Mutating a nanobody against At1g02740

The nanobody covered a surface of the flowering-plant protein At1g02740 where beta strands, a neighbouring loop and a helix come together, presenting aromatic rings among polar and charged side chains. Nothing was measured at the bench: all structures and effects on binding came from computation.

Target sequence: GSHFEEGERVLAKHSDCFYEAKVLKVEFKDNEWKYFVHYIGWNKSWDEWIRLDCLLKHSDENIEKQKEQGLKQQG

Starting nanobody: EVQLVESGGGLVQAGGSLRLSCVASGISIYFYAMAWYRQPPGNERDWVATIQGHHIDYADSVKGRFTVSRDNAKNTLYLQMNSLEPEDTATYYCWDSRYDIWGQGTLVTVSS

Folding the sequences together gives this model.
Amino acid sequence: GSHFEEGERVLAKHSDCFYEAKVLKVEFKDNEWKYFVHYIGWNKSWDEWIRLDCLLKHSDENIEKQKEQGLKQQG
Amino acid sequence: EVQLVESGGGLVQAGGSLRLSCVASGISIYFYAMAWYRQPPGNERDWVATIQGHHIDYADSVKGRFTVSRDNAKNTLYLQMNSLEPEDTATYYCWDSRYDIWGQGTLVTVSS
């Protein structure tokens, strides 16, 4: 089954950084799960289909890791 | 406690400029999406701009005139508004995506 569900808050990769997102649609096609995500707080025009390897669970550990990586890239 | 406080609004002539500030407490202004919205008199709140990390996006009606920025050390979000038009008259609100909270708003009035 899918690793992520419709309505689930996730971390989704955009331009090499992970951002908070919500899974809007889940599709299984060509033996692969694909996810349509909305980046929370962004214009809906940025909603996009992405693959499993661009998603992380919305966990405290993952969030803190991404906060640390974002600060390093900022500077 | 998480709090957003806007300031910098006022009365300005068409063609003028203002800079709005949003001071955030209890939340990082870099990692989570933050946005500016505005509510013209008698109307719904309209999206103006979003910033999160390196992502910045603007409503078409303000592109080229408004610039969002932040000062991480002061935990403050800014909206620089140039070439103001009477249609920009609104109460401007700062919004935080993590807690879905709004500031009290700051009124901008642009006279012709």

Both chains are numbered sequentially, with no antibody numbering scheme. At the start, the binder's CDR1 lay along the target's helix, with Y30, F31 and Y32 together spanning target residues I63 to Q74. CDR2 met the target's Y19, G41, W42 and W46, while W95 of CDR3 rested against target G41.

1. Once S to D at position 28 was made, the predicted interaction with the target strengthened. The serine, in CDR1, had no lasting contact, whereas the aspartate just reached the target's K67. A negative charge near that lysine probably helped, even with so light a touch. The mutation was kept.

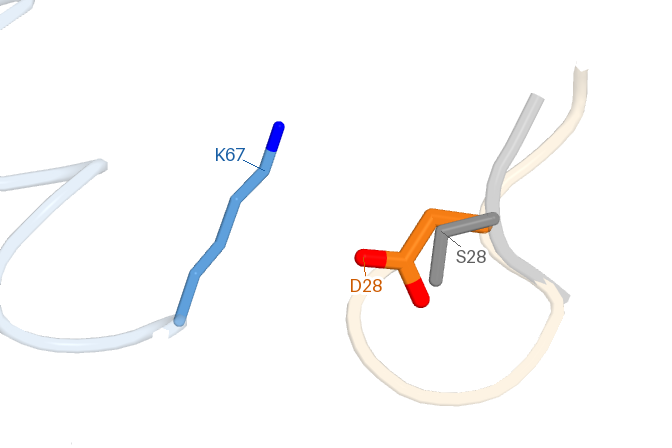
S to D at position 28 near target K67, with the old side chain gray, the new one orange and target residues blue. These views use one predicted model apiece and draw its polar contacts as dashes; a bond that most other predictions lack is treated as absent in the text.

2. The binder with Y to T at position 32 and H to M at position 55 was a far weaker predicted hit than the best design so far. The tyrosine had lain against the target's E20 and K67, and the CDR2 histidine against its W42 and W46. The variant could not be placed reliably, and the loss could not be assigned to either missing ring.

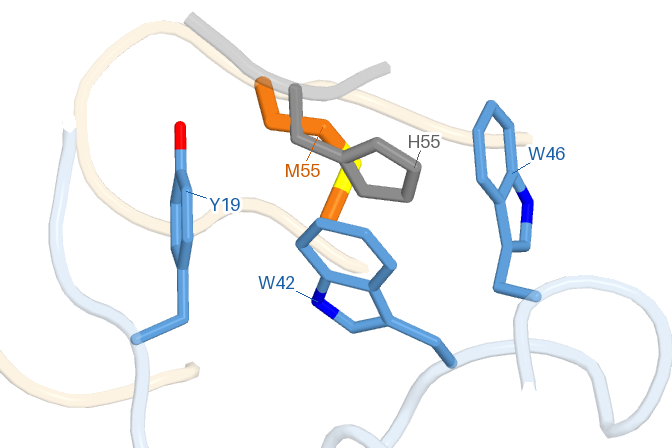
H to M at position 55, with target Y19, W42 and W46.

3. When G to M at position 53 was introduced, predicted binding improved. The CDR2 glycine had made no stable contact, but methionine settled against the target's Y19. Its flexible, nonpolar chain suits an aromatic face, which apparently outweighed looser packing between binder D57 and target W46. This mutation was carried forward with D28.

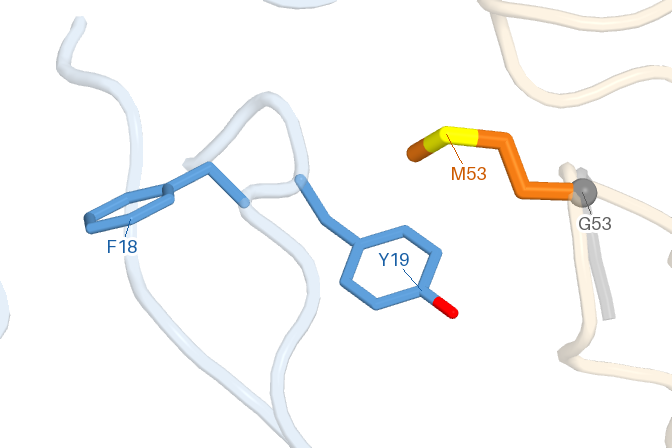
G to M at position 53, with target F18 and Y19.

4. The binder with F to S at position 31 was expected to bind less avidly than the best design so far. Phenylalanine had covered the target's I63, Q66 and K67, while serine only grazed Q66 and K67. Binder D57 regained its packing against target W46, but that seemed poor compensation for losing a large hydrophobic surface along the helix.

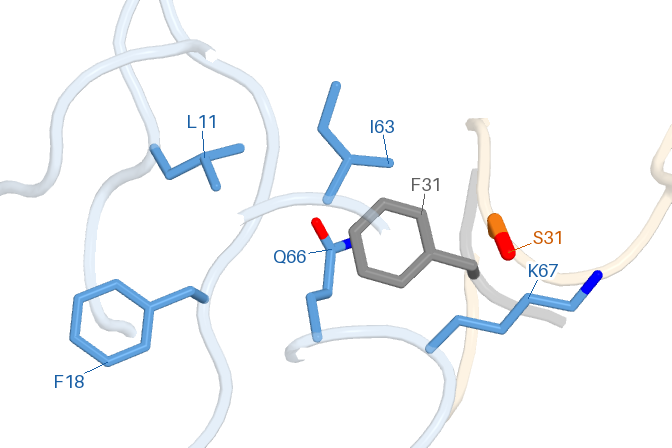
F to S at position 31, with target L11, F18, I63, Q66 and K67.

5. The variant with Y to T at position 30 and T to F at position 50 lost much of its predicted affinity. The tyrosine had rested on the target's G70 and Q74, and the CDR2 threonine had hydrogen-bonded to the backbone of target G41. Phenylalanine has no hydroxyl for that bond, but with two mutations and no trustworthy model of the complex, the cause stayed open.

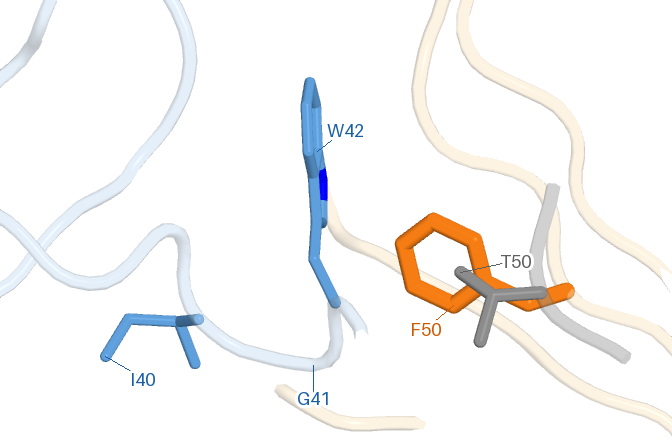
T to F at position 50, with target I40, G41 and W42.

6. Once D to T at position 28 and Y to N at position 32 were made, the modelled grip was far looser. Neither new residue held a contact, leaving the target's K67 without the aspartate and its E20 and K67 without the tyrosine. Binder F31 shifted from target I63 and Q66 toward L71. New interactions, including a salt bridge from binder R98 to target E20, did not rescue the variant.

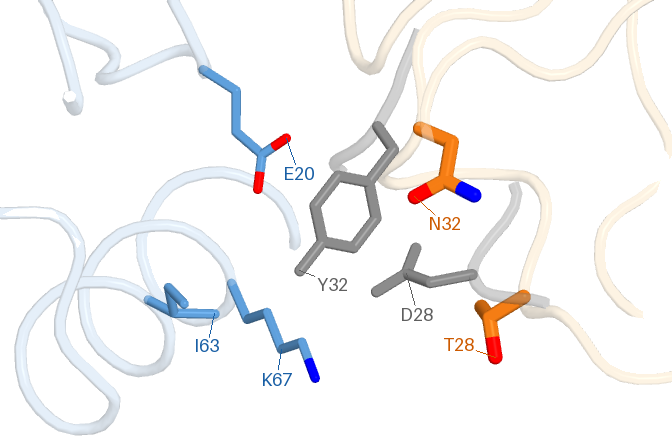
Y to N at position 32 and D to T at position 28, with target E20, I63 and K67.

7. With D to T at position 28 made alone, the predicted interaction was undermined. The light contact with target K67 disappeared, consistent with the aspartate's charge being useful. The loss was smaller than in the previous variant, suggesting that asparagine at binder position 32 had done additional harm.

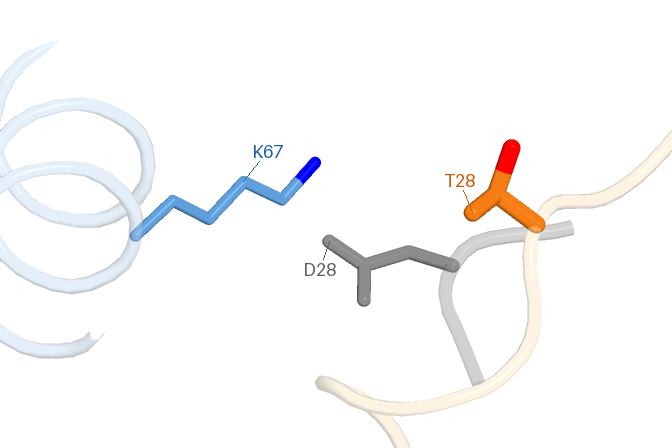
D to T at position 28, with target K67.

8. The binder with Y to F at position 30 and Y to D at position 99 was a stronger predicted hit. Without its hydroxyl, the ring at 30 stayed on target G70 and exchanged Q74 for L71, a natural hydrophobic partner. Binder F31 gained target E20, and binder H54 hydrogen-bonded to the G70 backbone, while binder Y32 and W47 let go of target K67 and N43, respectively. Position 99, in CDR3, had no persistent contact before or after, but the mutations were not tested apart, so neither could take the credit. Both joined D28 and M53 in the best design so far, where D28 now formed a salt bridge with target K67.

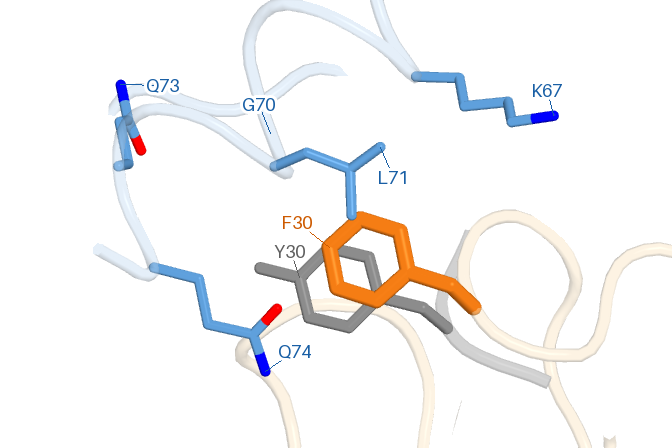
Y to F at position 30, with target K67, G70, L71, Q73 and Q74.

9. When D to T at position 28 and F to H at position 30 were introduced, predicted binding weakened sharply. The pair removed the charge facing target K67 and put a more polar ring where phenylalanine had met target G70 and L71. No dependable binding position emerged. Threonine had already been unfavorable alone, so the histidine's share was uncertain.

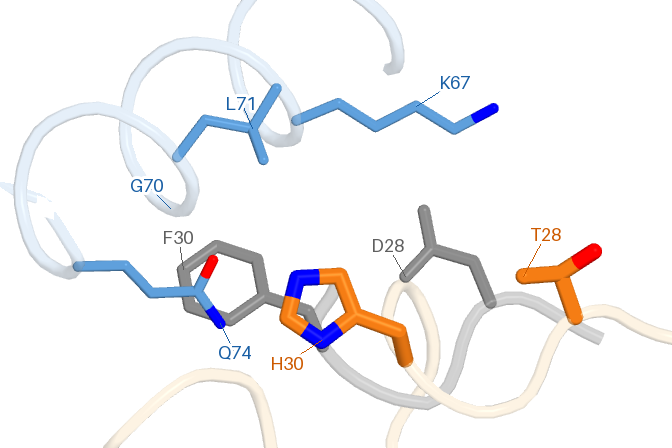
F to H at position 30 and D to T at position 28, with target K67, G70, L71 and Q74.

10. The binder with F to L at position 30 and Y to W at position 32 was expected to bind less avidly. Leucine kept target L71 but traded G70 for Q74, and tryptophan kept target E20 while reaching I63. However, the binder lost its D28 salt bridge, its H54 hydrogen bond and F31's contact with target E20. Together, the mutations seemed to seat CDR1 less well.

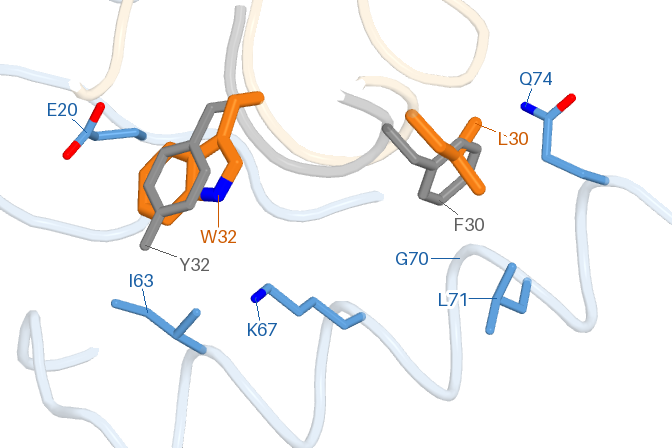
F to L at position 30 and Y to W at position 32, with target E20, I63, K67, G70, L71 and Q74.

11. The variant with F to L at position 30 and S to G at position 97 suffered a large drop in predicted affinity. This time leucine left both target G70 and L71 for Q74. The CDR3 serine had brushed target R9, E20 and I40, whereas glycine brushed only I40. Binder D28 again lost its salt bridge, and binder H54 moved its hydrogen bond to target Q73. Poorer helix coverage and a more flexible CDR3 could both have contributed.

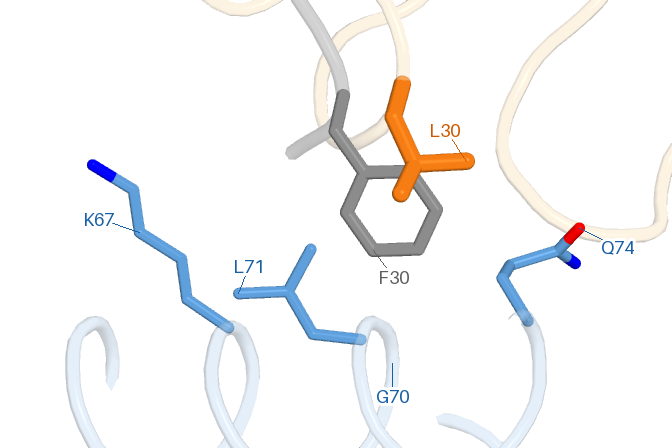
F to L at position 30, with target K67, G70, L71 and Q74.

12. Once F to E at position 31 and D to R at position 57 were made, the computed grip loosened greatly. Glutamate replaced a ring that had lain against the target's I63, Q66, K67 and acidic E20. Arginine reversed the charge of a CDR2 residue that had hydrogen-bonded to target W46. Either could have been disruptive, but the complex was too uncertain to show how.

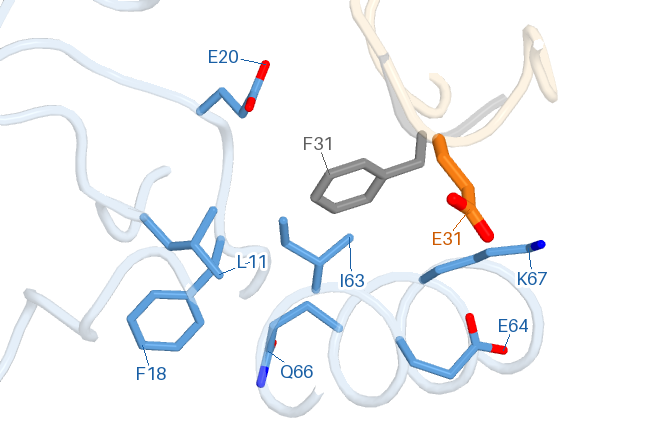
F to E at position 31, laid onto the earlier design's pose, with target L11, F18, E20, I63, E64, Q66 and K67.

13. With R to S at position 98, the predicted interaction was weakened. Both side chains in CDR3 only skimmed the target's R9, so local contacts did not explain the result. Farther away, the binder's D28 salt bridge, H54 hydrogen bond and F31 contact with target E20 disappeared, hinting at an indirect effect on how it sat.

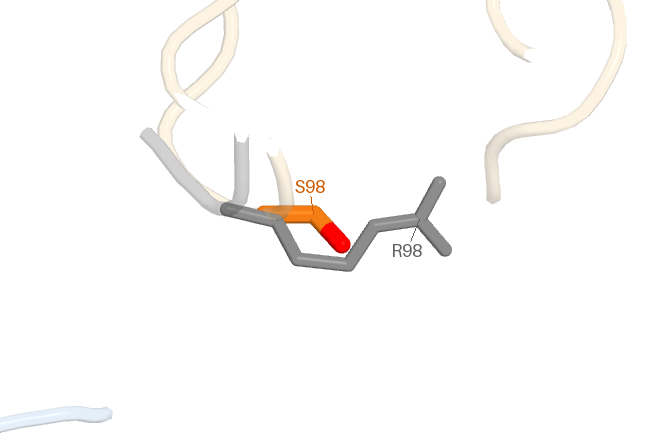
R to S at position 98, with no target residue close enough to be drawn.

14. The binder with S to R at position 97 was a weaker predicted hit. Arginine pressed against the target's I40 and G41, where serine had only lightly touched R9, E20 and I40. Meanwhile, target G41 lost its hydrogen bond to binder T50 and its contact with binder W95. The long side chain probably displaced more useful interactions than it supplied.

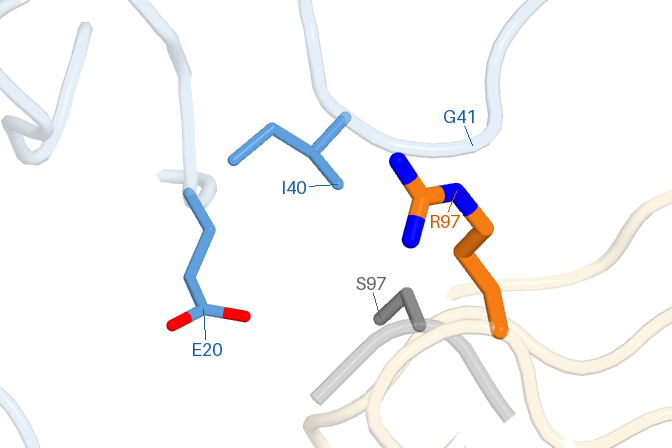
S to R at position 97, with target E20, I40 and G41.

15. When H to I at position 55 and S to M at position 97 were introduced, predicted binding fell steeply. The histidine had nestled against the target's Y19, W42 and W46, a cluster that may prefer a flat ring to a branched chain. Methionine also added bulk where serine had sat near target I40. Without a credible model of the complex, these possibilities could not be separated.

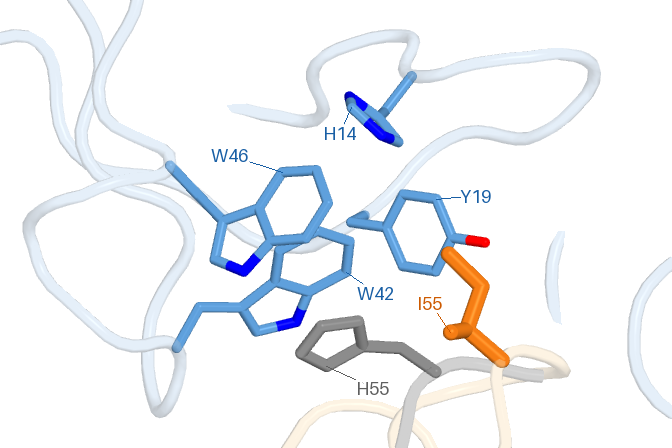
H to I at position 55, with target H14, Y19, W42 and W46.

16. The binder with F to L at position 31 was expected to bind less avidly. Leucine retained the target's Q66 and K67 but did not reach E20 or I63, and new contacts from binder A33, M53 and H54 did not make up the difference. Taken with the serine variant, this suggested that the site needed the ring's breadth as well as hydrophobicity.

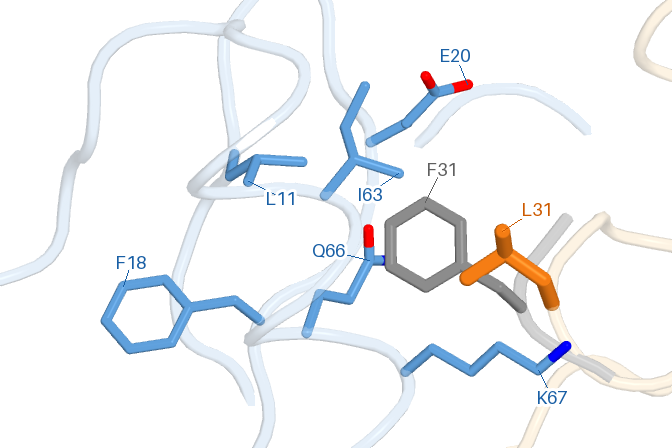
F to L at position 31, with target L11, F18, E20, I63, Q66 and K67.

17. The variant with Y to K at position 32 and M to Y at position 53 lost a great deal of predicted affinity. Despite its complementary charge, lysine failed to keep the old contact with target E20, which paired with binder R98 instead. Tyrosine at 53 retained target Y19, added G70 and hydrogen-bonded to Q66. Yet binder D28 lost its salt bridge and binder F31 left target E20 and I63, so disturbance of CDR1 may have outweighed those gains.

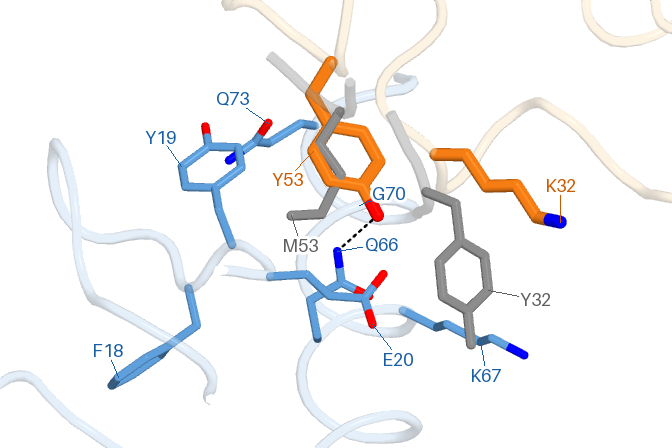
M to Y at position 53 and Y to K at position 32, with target F18, Y19, E20, Q66, K67, G70 and Q73.

18. Once F to P at position 30 was made, the modelled grip was far looser. Proline gave up the target's G70 and L71 and scarcely reached Q74. Binder F31, H54 and H55 also lost interactions with target E20, G70 and Y19, respectively. Proline probably both uncovered the helix and constrained the CDR1 backbone.

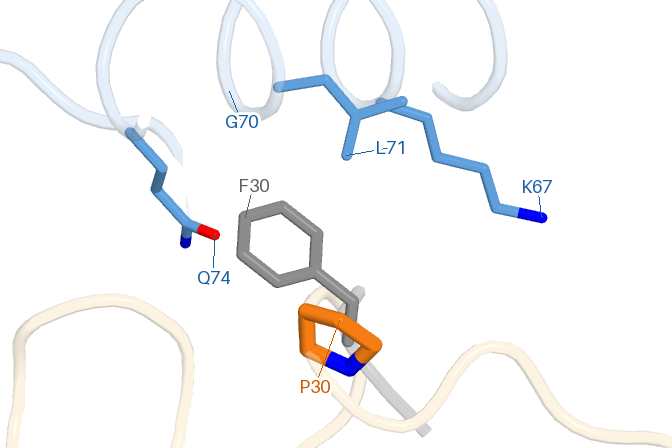
F to P at position 30, with target K67, G70, L71 and Q74.

The best design overall was variant 8, carrying S to D at position 28, Y to F at position 30, G to M at position 53 and Y to D at position 99. It was predicted to bind far better than the starting nanobody, and its interface was modelled with confidence.

Final sequence: EVQLVESGGGLVQAGGSLRLSCVASGIDIFFYAMAWYRQPPGNERDWVATIQMHHIDYADSVKGRFTVSRDNAKNTLYLQMNSLEPEDTATYYCWDSRDDIWGQGTLVTVSS

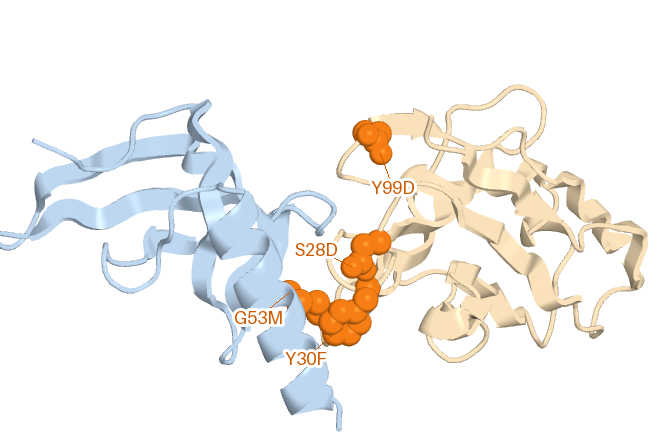
The whole final complex, with the target pale blue, the binder pale orange and side chains that differ from the start as orange spheres.

Along the target's helix, the predictions favored an acidic residue at binder position 28 facing K67, phenylalanine at 30 over G70 and L71, and phenylalanine at 31 spanning I63, Q66, K67 and nearby E20. Binder H54 added a hydrogen bond to the G70 backbone. Tyrosine at 32 against target E20 also seemed worth keeping, although it was never mutated alone.

On the target's aromatic cluster, the predictions favored methionine at binder position 53 against Y19. The best design also retained H55 against target Y19, W42 and W46, hydrogen bonds from binder T50, Q52 and D57 to target G41, W42 and W46, respectively, and binder W95 against G41, though none of these was tested individually. In CDR3, the predictions preferred a small serine at 97 and arginine at 98. They argued against removing the charge at 28, placing proline at 30, shrinking the ring at 31, or adding bulk at 97 that crowds the target's loop around G41.